The starting design was a 112-residue nanobody (VHH) modeled against an IPExxxVDY family protein from Bacteroidota.

Target sequence: MKLKIDNELLAEEFFEDTLLLGIMASLESHQFVWQVNQSLRFDFRINNEIEIQLTKKNRNYFFSVFEFQEPHKALCYYLYKNQYDGEYLLPEFKHLDYLWLIKGDLPSKEDELALINDIRSLPAVQLVIELNNEKIKNKQHLIL

Starting nanobody: EVQLVESGGGLVQAGGSLRLSCVASGITSSPTVQAWYRQPPGNERDWVATIRKGQVFVADSVKGRFTVSRDNAKNTLYLQMNSLEPEDTATYYCWDYWDIIWGQGTLVTVSS

Predicted starting complex, target first:
């Protein structure tokens, strides 16, 4: 169907230059983001122009997105909280609290592993894993 | 098509031990990141442990009692459960983060 193909092309285009991490961490989003910024020297800020809305059974669910654009690089980081009020951006991964999307001129494999290890070193973090976004059924929920 | 099949569940007395197995069949696109989850009766699934390239991560509730290992030649993930308690009663599931596949589960019942 034409409409289905167009949606698949939009998702394929968005995820073409991305890397997705899942994070298990027992901190509120602002506390987690503060630790990431302070300890790992990022500058994630909430982007008031971006809010993901999901609608289920006449109720709206709103997911804020934190954003950090690398200075002088074509590389952006997005941090999503996977849950809002009992609903999930990626229901496949209910036990992952945060999703970290890297988009643009992706890091080398060495730099990616260093980032994963740095995130794992944060005291609130129990698990960091790379996700296969090509197999995620609900990945359209992450498109910005 | 990847399938995960758990086995080794059963009835065990508190303080006992049990070893669960999860056999993967089919060709996995990434053999290195697998996990155990459990679902107590009437509750949601809880994370138990994850193994990635020989590194093991374990939930605080089972730390020191459960351990995970993998036999790559047999495509088998193991969960060794020691010092079992009644609250460990659950259906235990094998999970693959990369291929996004659950097993069918194996029931563990711990009696006092």
């Amino acid at each position: 169907m034409k409409l289905k193909i167009d949606n698949e092309l939009l998702a394929e285009e968005f995820f073409e230059d991305t890397l997705l991490l899942g994070i298990m961490a027992s901190l509120e989003s602002h506390q987690f983001v503060w630790q990431v910024n302070q300890s790992l020297r990022f500058d994630f800020r909430i982007n008031n122009e971006i809010e993901i809305q999901l609608t289920k059974k006449n109720r709206n669910y709103f997911f804020s997105v934190f954003e950090f654009q690398e200075p002088h690089k074509a590389l952006c980081y997005y941090l999503y909280k996977n849950q809002y009020d009992g609903e999930y951006l990626l229901p496949e991964f209910k036990h992952l609290d945060y999703l970290w999307l890297i988009k643009g001129d992706l890091p080398s494999k060495e730099d990616e592993l260093a980032l994963i290890n740095d995130i794992r070193s944060l005291p609130a973090v129990q698990l960091v894993i790379e996700l296969n976004n090509e197999k995620i059924k609900n990945k359209q929920h992450l498109i910005l | 098509e990847v399938q995960l099949v758990e086995s080794g569940g059963g009835l065990v007395q508190a303080g006992g031990s049990l070893r669960l197995s999860c056999v993967a069949s089919g060709i996995t696109s990434s053999p290195t990141v697998q996990a155990w989850y459990r679902q107590p009766p009437g509750n949601e699934r809880d994370w138990v442990a994850t193994i990635r390239k020989g590194q093991v991560f374990v939930a605080d509730s089972v730390k020191g009692r459960f351990t995970v290992s993998r036999d790559n030649a047999k495509n088998t993930l193991y969960l060794q459960m020691n010092s079992l308690e009644p609250e460990d009663t659950a259906t235990y599931y094998c999970w693959d983060y990369w291929d996004i596949i659950w097993g069918q589960g194996t029931l563990v019942t711990v009696s006092s």

Residues are numbered sequentially along each chain, without an antibody numbering scheme. The structures were computed rather than measured, so every effect on binding described here is a prediction.

The nanobody sat across a target strand and the loops near it. Along the strand, V33 of CDR1 touched target I129, while T50 and F57 of CDR2 rested on target L127. R52, also in CDR2, lay close to the like charge of target R120. From the framework, Y37 and the R45 backbone met target H95, and W47 covered target M24.

In CDR3, W95, Y97 and I100 gathered around target F93, with Y97 also reaching target I129 and I100 reaching target E92, K135 and I136. W98 lay along target E130, L131 and N132, and D99 formed a salt bridge with target K135. This design was the first baseline, and any mutant that ranked higher replaced it.

## Mutant 1: F57L

F57L, in CDR2, ranked lower than the baseline. The phenylalanine had packed against target L127, whereas the leucine mutant could not be placed reliably. Leucine keeps the hydrophobic character but gives up the flat ring, although without a dependable pose the cause of the loss remained unclear.

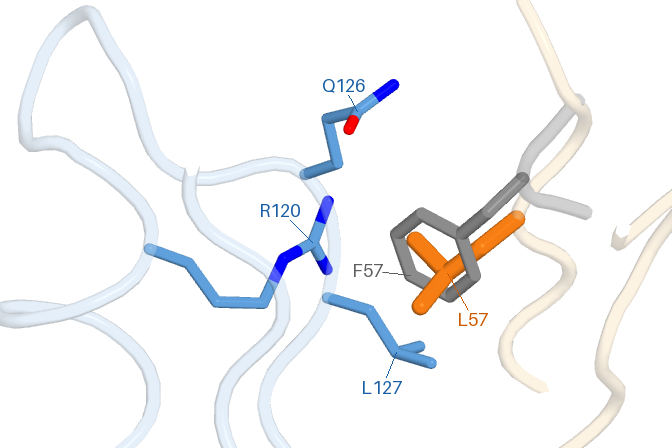
F57L beside target R120, Q126 and L127, with the old side chain in gray, the new one in orange and target residues in blue. Only one of the repeated predictions is pictured each time, with dashes for its possible hydrogen bonds; some don't hold up in repeat predictions, and the text doesn't count them.

## Mutant 2: Y97S and D99S

The CDR3 swaps Y97S and D99S gave a large predicted loss. Y97 had spanned target F93 and I129, and D99 had paired with target K135. Serine offers neither a broad nonpolar surface nor a charge, so either swap could explain why the model found no settled pose.

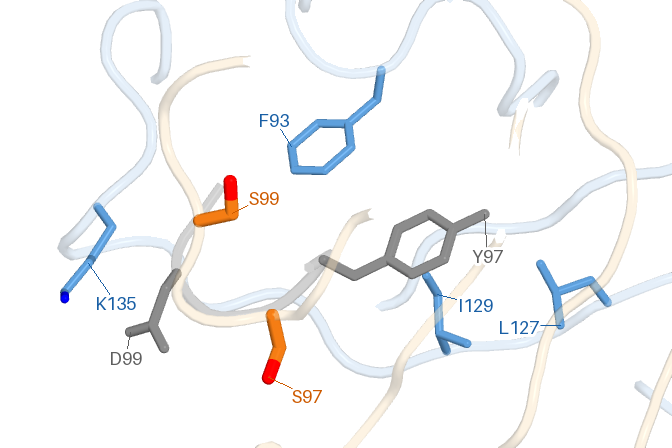
Y97S and D99S laid onto the earlier design's pose, with target F93, L127, I129 and K135.

## Mutant 3: Y97F and I100F

Combining Y97F with I100F scored far below the baseline. Both original residues had touched target F93, and the mutant's placement was uncertain. One swap removed a hydroxyl, while the other put a bulky ring where isoleucine had fitted among target E92, F93, K135 and I136. Their effects could not be separated.

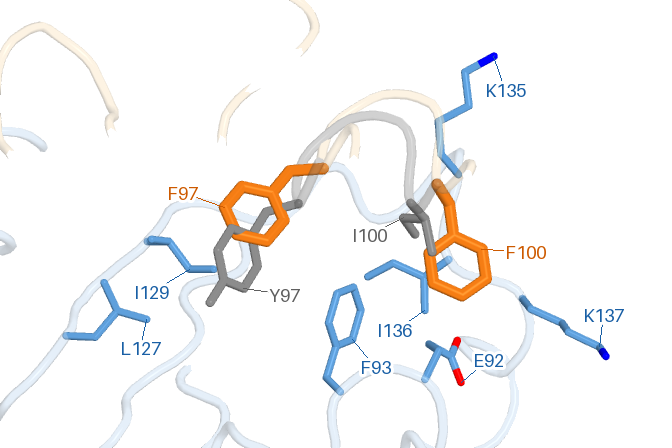
Y97F and I100F with target E92, F93, L127, I129, K135, I136 and K137.

## Mutant 4: F57V and D99E

F57V together with D99E ranked far higher, and both swaps were carried forward. Where the phenylalanine had rested on target L127, the smaller valine only grazed target M24 and Q126. E99 kept the salt bridge to target K135 with a side chain one methylene longer. Extra reach may have eased that pairing, or less bulk in CDR2 may have let the nanobody settle differently, but neither swap was tested alone.

In this new baseline, Y97 also packed against target H95 and hydrogen-bonded to it.

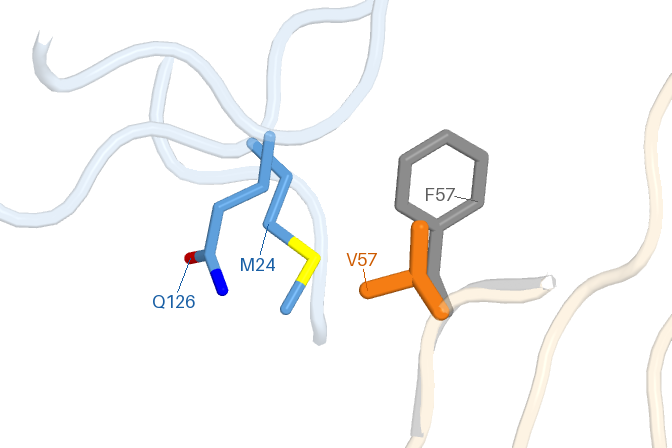
F57V near target M24 and Q126, with the old binder laid onto the new pose.

## Mutant 5: Y97F and E99D

A large predicted loss followed from Y97F plus E99D. The first swap removed the hydroxyl available to bond with target H95, and the second shortened the acid that paired with target K135. No trustworthy pose emerged to show what became of either contact.

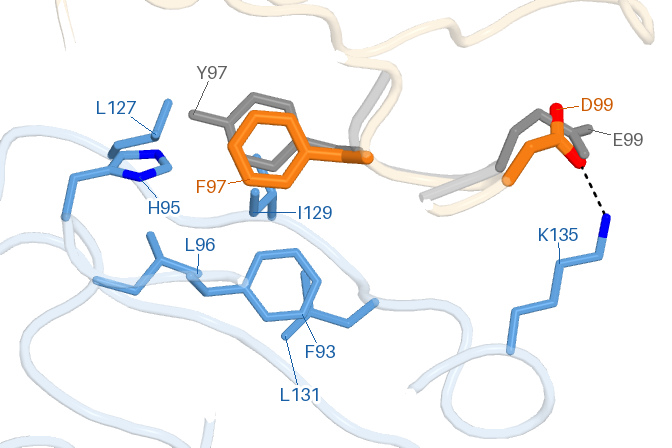
Y97F and E99D with target F93, H95, L96, I129 and K135.

## Mutant 6: W95G and Y97F

The mutant carrying W95G and Y97F ranked far lower. W95 and Y97 had both leaned on target F93, and the model could not settle on an arrangement for their replacements. Glycine removes the whole indole ring and loosens the backbone, which may have undermined the base of CDR3 on top of any cost from the missing hydroxyl.

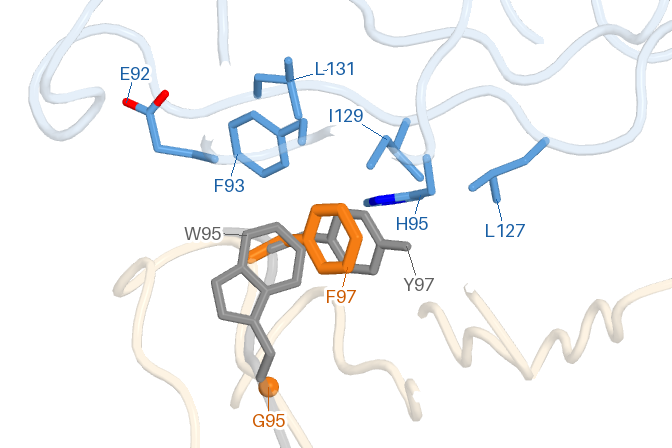
W95G and Y97F with target E92, F93, H95, I129 and L131.

## Mutant 7: T50Q and W95F

T50Q in CDR2, paired with W95F in CDR3, scored far below the baseline. The original residues had packed on target L127 and F93, respectively, and the mutant's binding mode was unresolved. A longer, polar glutamine may suit the leucine poorly, and phenylalanine offers less surface than tryptophan. Either could have been responsible.

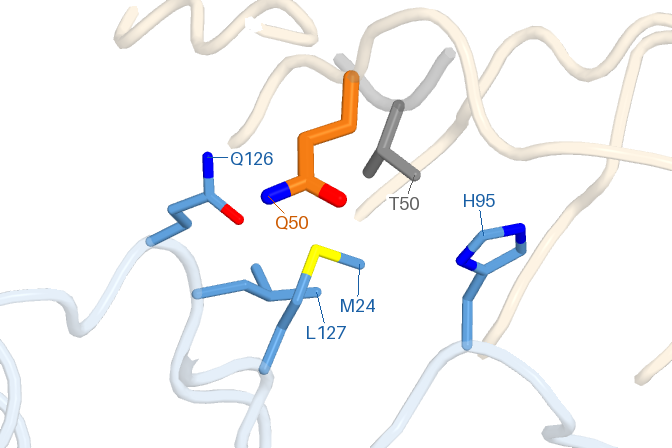
T50Q with target M24, H95, Q126 and L127.

## Mutant 8: T50S and V57R

Two CDR2 swaps, T50S and V57R, produced a large predicted loss and no credible pose. Serine lacks the methyl group that threonine could offer target L127. Arginine put a long, charged side chain where valine had brushed target M24 and Q126. Both plausibly worsened the match to a largely nonpolar patch.

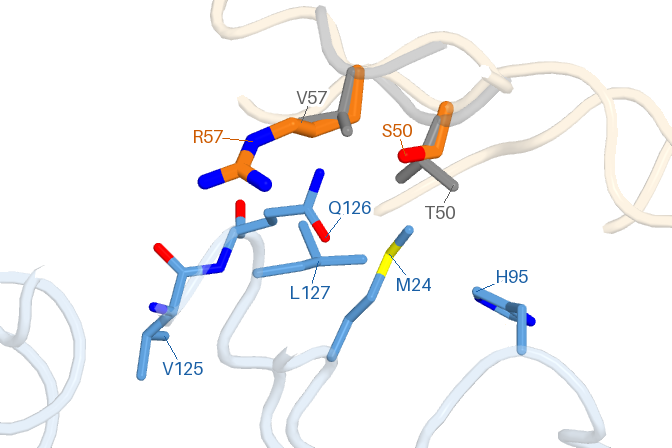
T50S and V57R laid onto the earlier design's pose, with target M24, H95, V125, Q126 and L127.

## Mutant 9: W98S

On its own, W98S ranked far lower. The tryptophan had covered target E130, L131 and N132, and its backbone had hydrogen-bonded to that asparagine. The serine mutant could not be positioned with confidence. Because serine retains the same backbone groups, the result pointed to the large side chain as an important anchor.

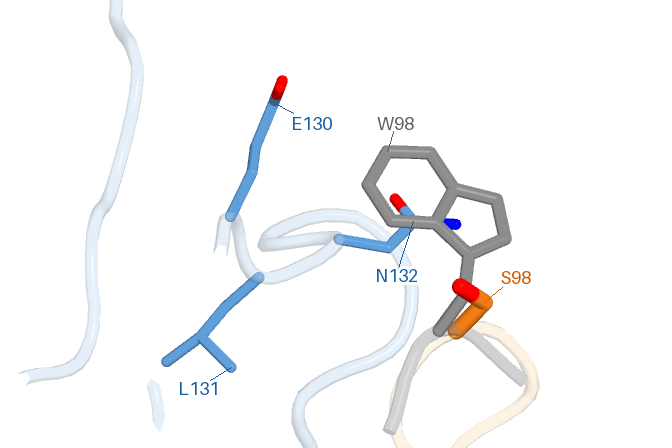
W98S with target E130, L131 and N132.

## Mutant 10: Y97F

Y97F alone scored below the baseline. The phenylalanine still packed on target F93 and I129 and now touched target L96, but it lost tyrosine's packing and hydrogen bond with target H95. Nearby, binder Y37 went from bonding with that histidine to simply resting on it, and binder W98 lost its backbone bond to target N132. Binder I100 gained contact with target E92.

The hydroxyl therefore seemed to help organize the interface. Mutants 5 and 6 had fallen further from this same baseline, suggesting that E99D and W95G each added a cost.

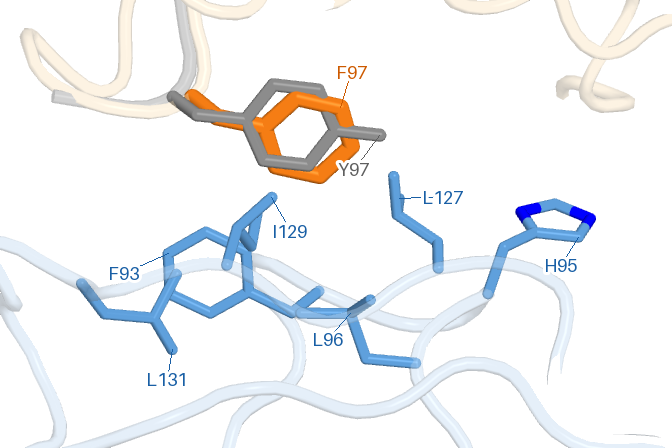
Y97F with target F93, H95, L96, L127, I129 and L131.

## Mutant 11: P31S and I100V

P31S with I100V brought a predicted gain, and the pair joined the baseline. Position 31, in CDR1, made no lasting contact as either proline or serine, so any effect was probably indirect. In CDR3, the shorter valine kept target F93 and K135, gave up target I136 and picked up target E92. Binder W95 also reached target E92, while the W98 backbone bond to target N132 disappeared. These modest shifts did not reveal which swap mattered.

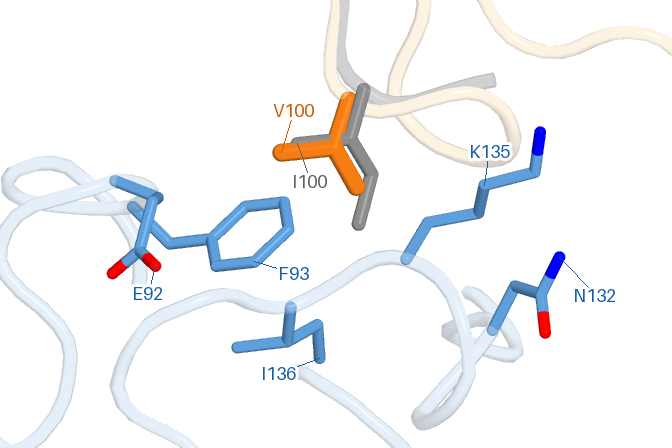
I100V with target E92, F93, N132, K135 and I136.

## Mutant 12: V33W

The CDR1 swap V33W ranked lower. Tryptophan packed against target I129 just as valine had, so its bulk won no new partner. Binder V57 gained contact with target L127, and binder R52 stopped packing on target R120. The large ring may have nudged the neighboring CDR2, though the contacts did not clearly account for the loss.

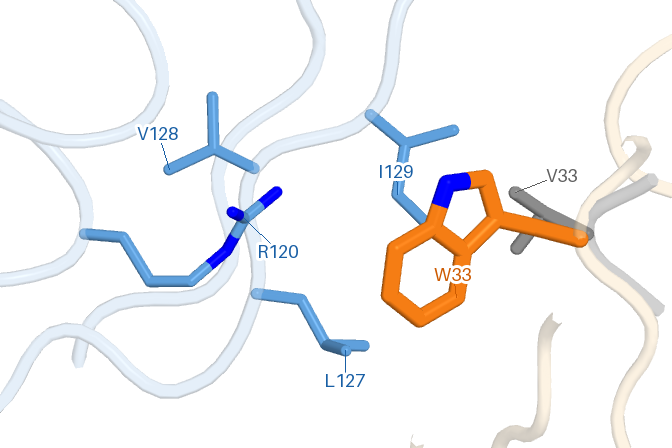
V33W with target R120, L127, V128 and I129.

## Mutant 13: Y97G and E99D

Y97G combined with E99D scored far below the baseline, and its pose was unreliable. In this baseline, Y97 had lain against target F93, L96 and I129, a hydrophobic surface that glycine has no side chain to cover. The acid facing target K135 was shortened at the same time, so the loss could not be assigned to one swap.

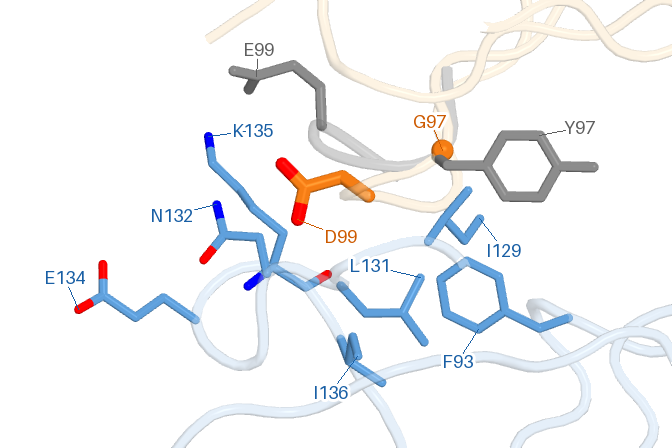
Y97G and E99D laid onto the earlier design's pose, with target F93, I129, L131, N132 and K135.

## Mutant 14: Y97P and V100I

Swapping in Y97P and V100I led to a large predicted loss, with no convincing placement on the target. Proline removed the ring that had covered target F93, L96 and I129, and it also constrains the backbone. Isoleucine, replacing the valine beside target E92, F93 and K135, had been tolerated in earlier baselines, which made proline the likelier cause.

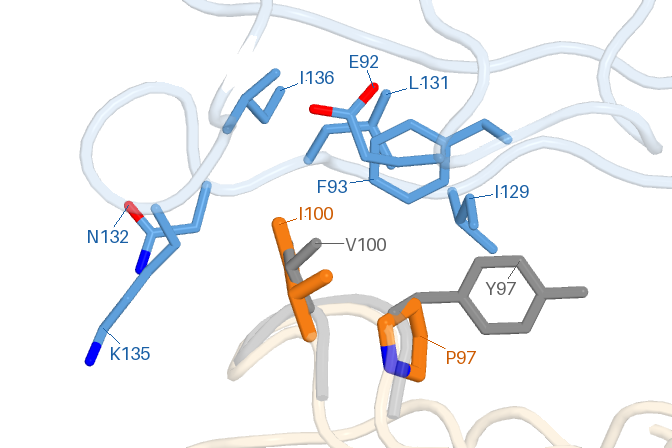
Y97P and V100I with target E92, F93, I129, L131, K135 and I136.

## Mutant 15: E99D and V100T

E99D and V100T together ranked far lower. The aspartate still formed a salt bridge with target K135. Threonine touched that lysine and hydrogen-bonded to its backbone, but lost valine's packing on target E92 and F93. Binder W95 also left target E92, while binder Y37 bonded to that residue's backbone and the W98 backbone bond to target N132 returned.

Added hydrogen bonds thus did not guarantee a better rank. Lost nonpolar packing, the shorter acid or both may have outweighed them.

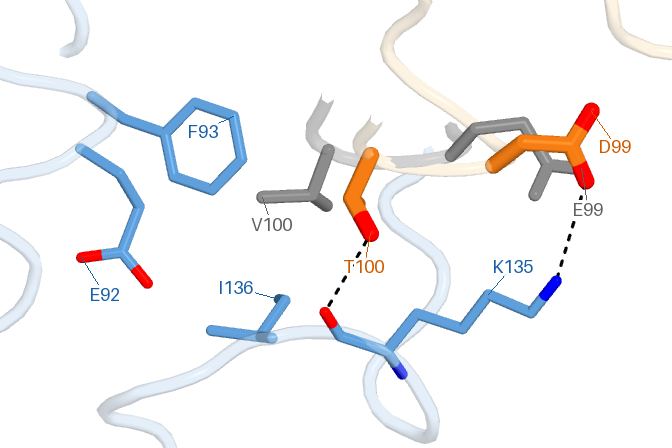
E99D and V100T with target E92, F93, K135 and I136.

## Mutant 16: V33A

V33A scored above the baseline and was kept. Like valine, alanine touched target I129, and the changes appeared around it. Binder Q55 gained a hydrogen bond to the backbone of target Q126, V57 packed on target L127 and Y97 reached target L131, although V100 lost contact with target F93. Together with the V33W result, this suggested that a small side chain here lets the neighboring loops sit closer to the target.

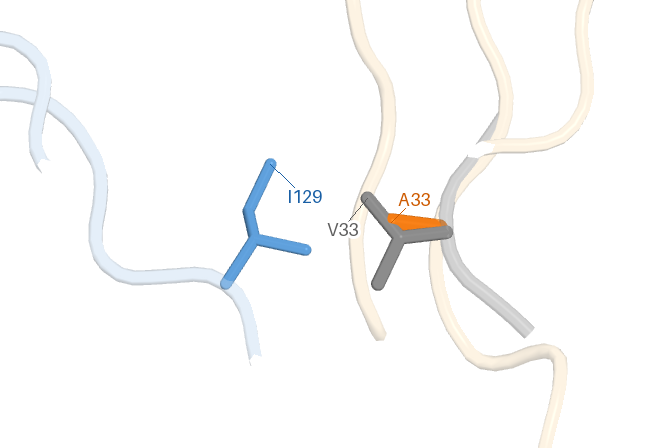
V33A beside target I129.

## Mutant 17: W98E and V100F

The swaps W98E and V100F gave a large predicted loss. Glutamate only skimmed target N132 and K135, giving up tryptophan's cover of target E130 and L131. Phenylalanine extended valine's contact with target K135 to target F93, N132 and I136. Binder Y37 traded its hydrogen bond with target H95 for one to the target E92 backbone, R52 met target I129, and the E99 backbone bonded to target K135.

Given the W98S result, losing the tryptophan was a plausible cause, but a cost from V100F could not be excluded.

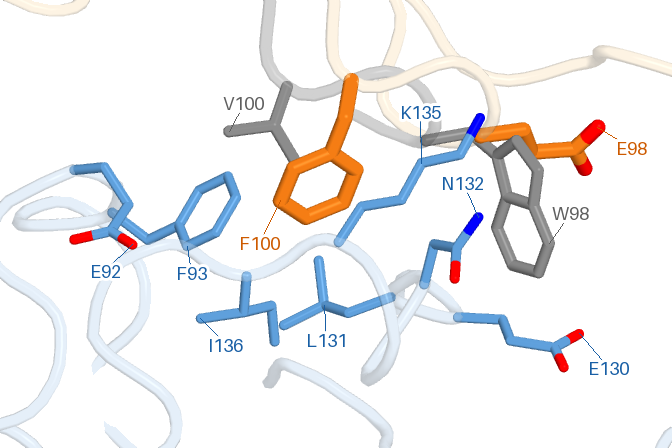
W98E and V100F with target E92, F93, E130, L131, N132, K135 and I136.

## The resulting design

Mutant 16 was the best design overall. It carried P31S, V33A, F57V, D99E and I100V, ranked far higher than the start and had a confidently modeled interface.

Final nanobody: EVQLVESGGGLVQAGGSLRLSCVASGITSSSTAQAWYRQPPGNERDWVATIRKGQVVVADSVKGRFTVSRDNAKNTLYLQMNSLEPEDTATYYCWDYWEVIWGQGTLVTVSS

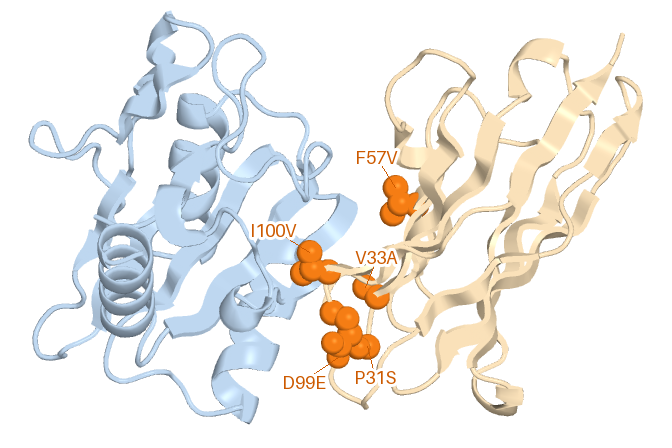
The whole final complex, with the target in pale blue, the binder in pale orange and side chains that differ from the start as orange spheres.

## What the predictions favored

The predictions favored an aromatic CDR3 over the target's hydrophobic surface. The best-supported choices were tryptophan at binder position 98, covering target E130 to N132, and tyrosine at 97, which in the final model packed on target F93, I129 and L131 and hydrogen-bonded to target H95. W95 against target F93 also appeared worth keeping. Target K135 was best served by glutamate at 99 and a compact, nonpolar valine at 100, though both arrived in paired swaps.

Along the target strand, compact side chains fared best: alanine at binder position 33 against target I129, and T50 and V57 against target L127, with the evidence for the last two again coming from pairs. Binder R52 and Q55 bonded to the strand's backbone, although R52 remained near the like charge of target R120. The framework completed the site, with Y37 bonding to target H95, W47 covering target M24 and H95, and E44 forming a salt bridge with target K94.

The changes to avoid, on these predictions, were removing the tryptophan at 98, losing the ring or hydroxyl at 97, and adding bulk at 33. Paired swaps also cautioned against shrinking 95, shortening the acid at 99, placing long polar side chains at 50 or 57, and making 100 polar or aromatic.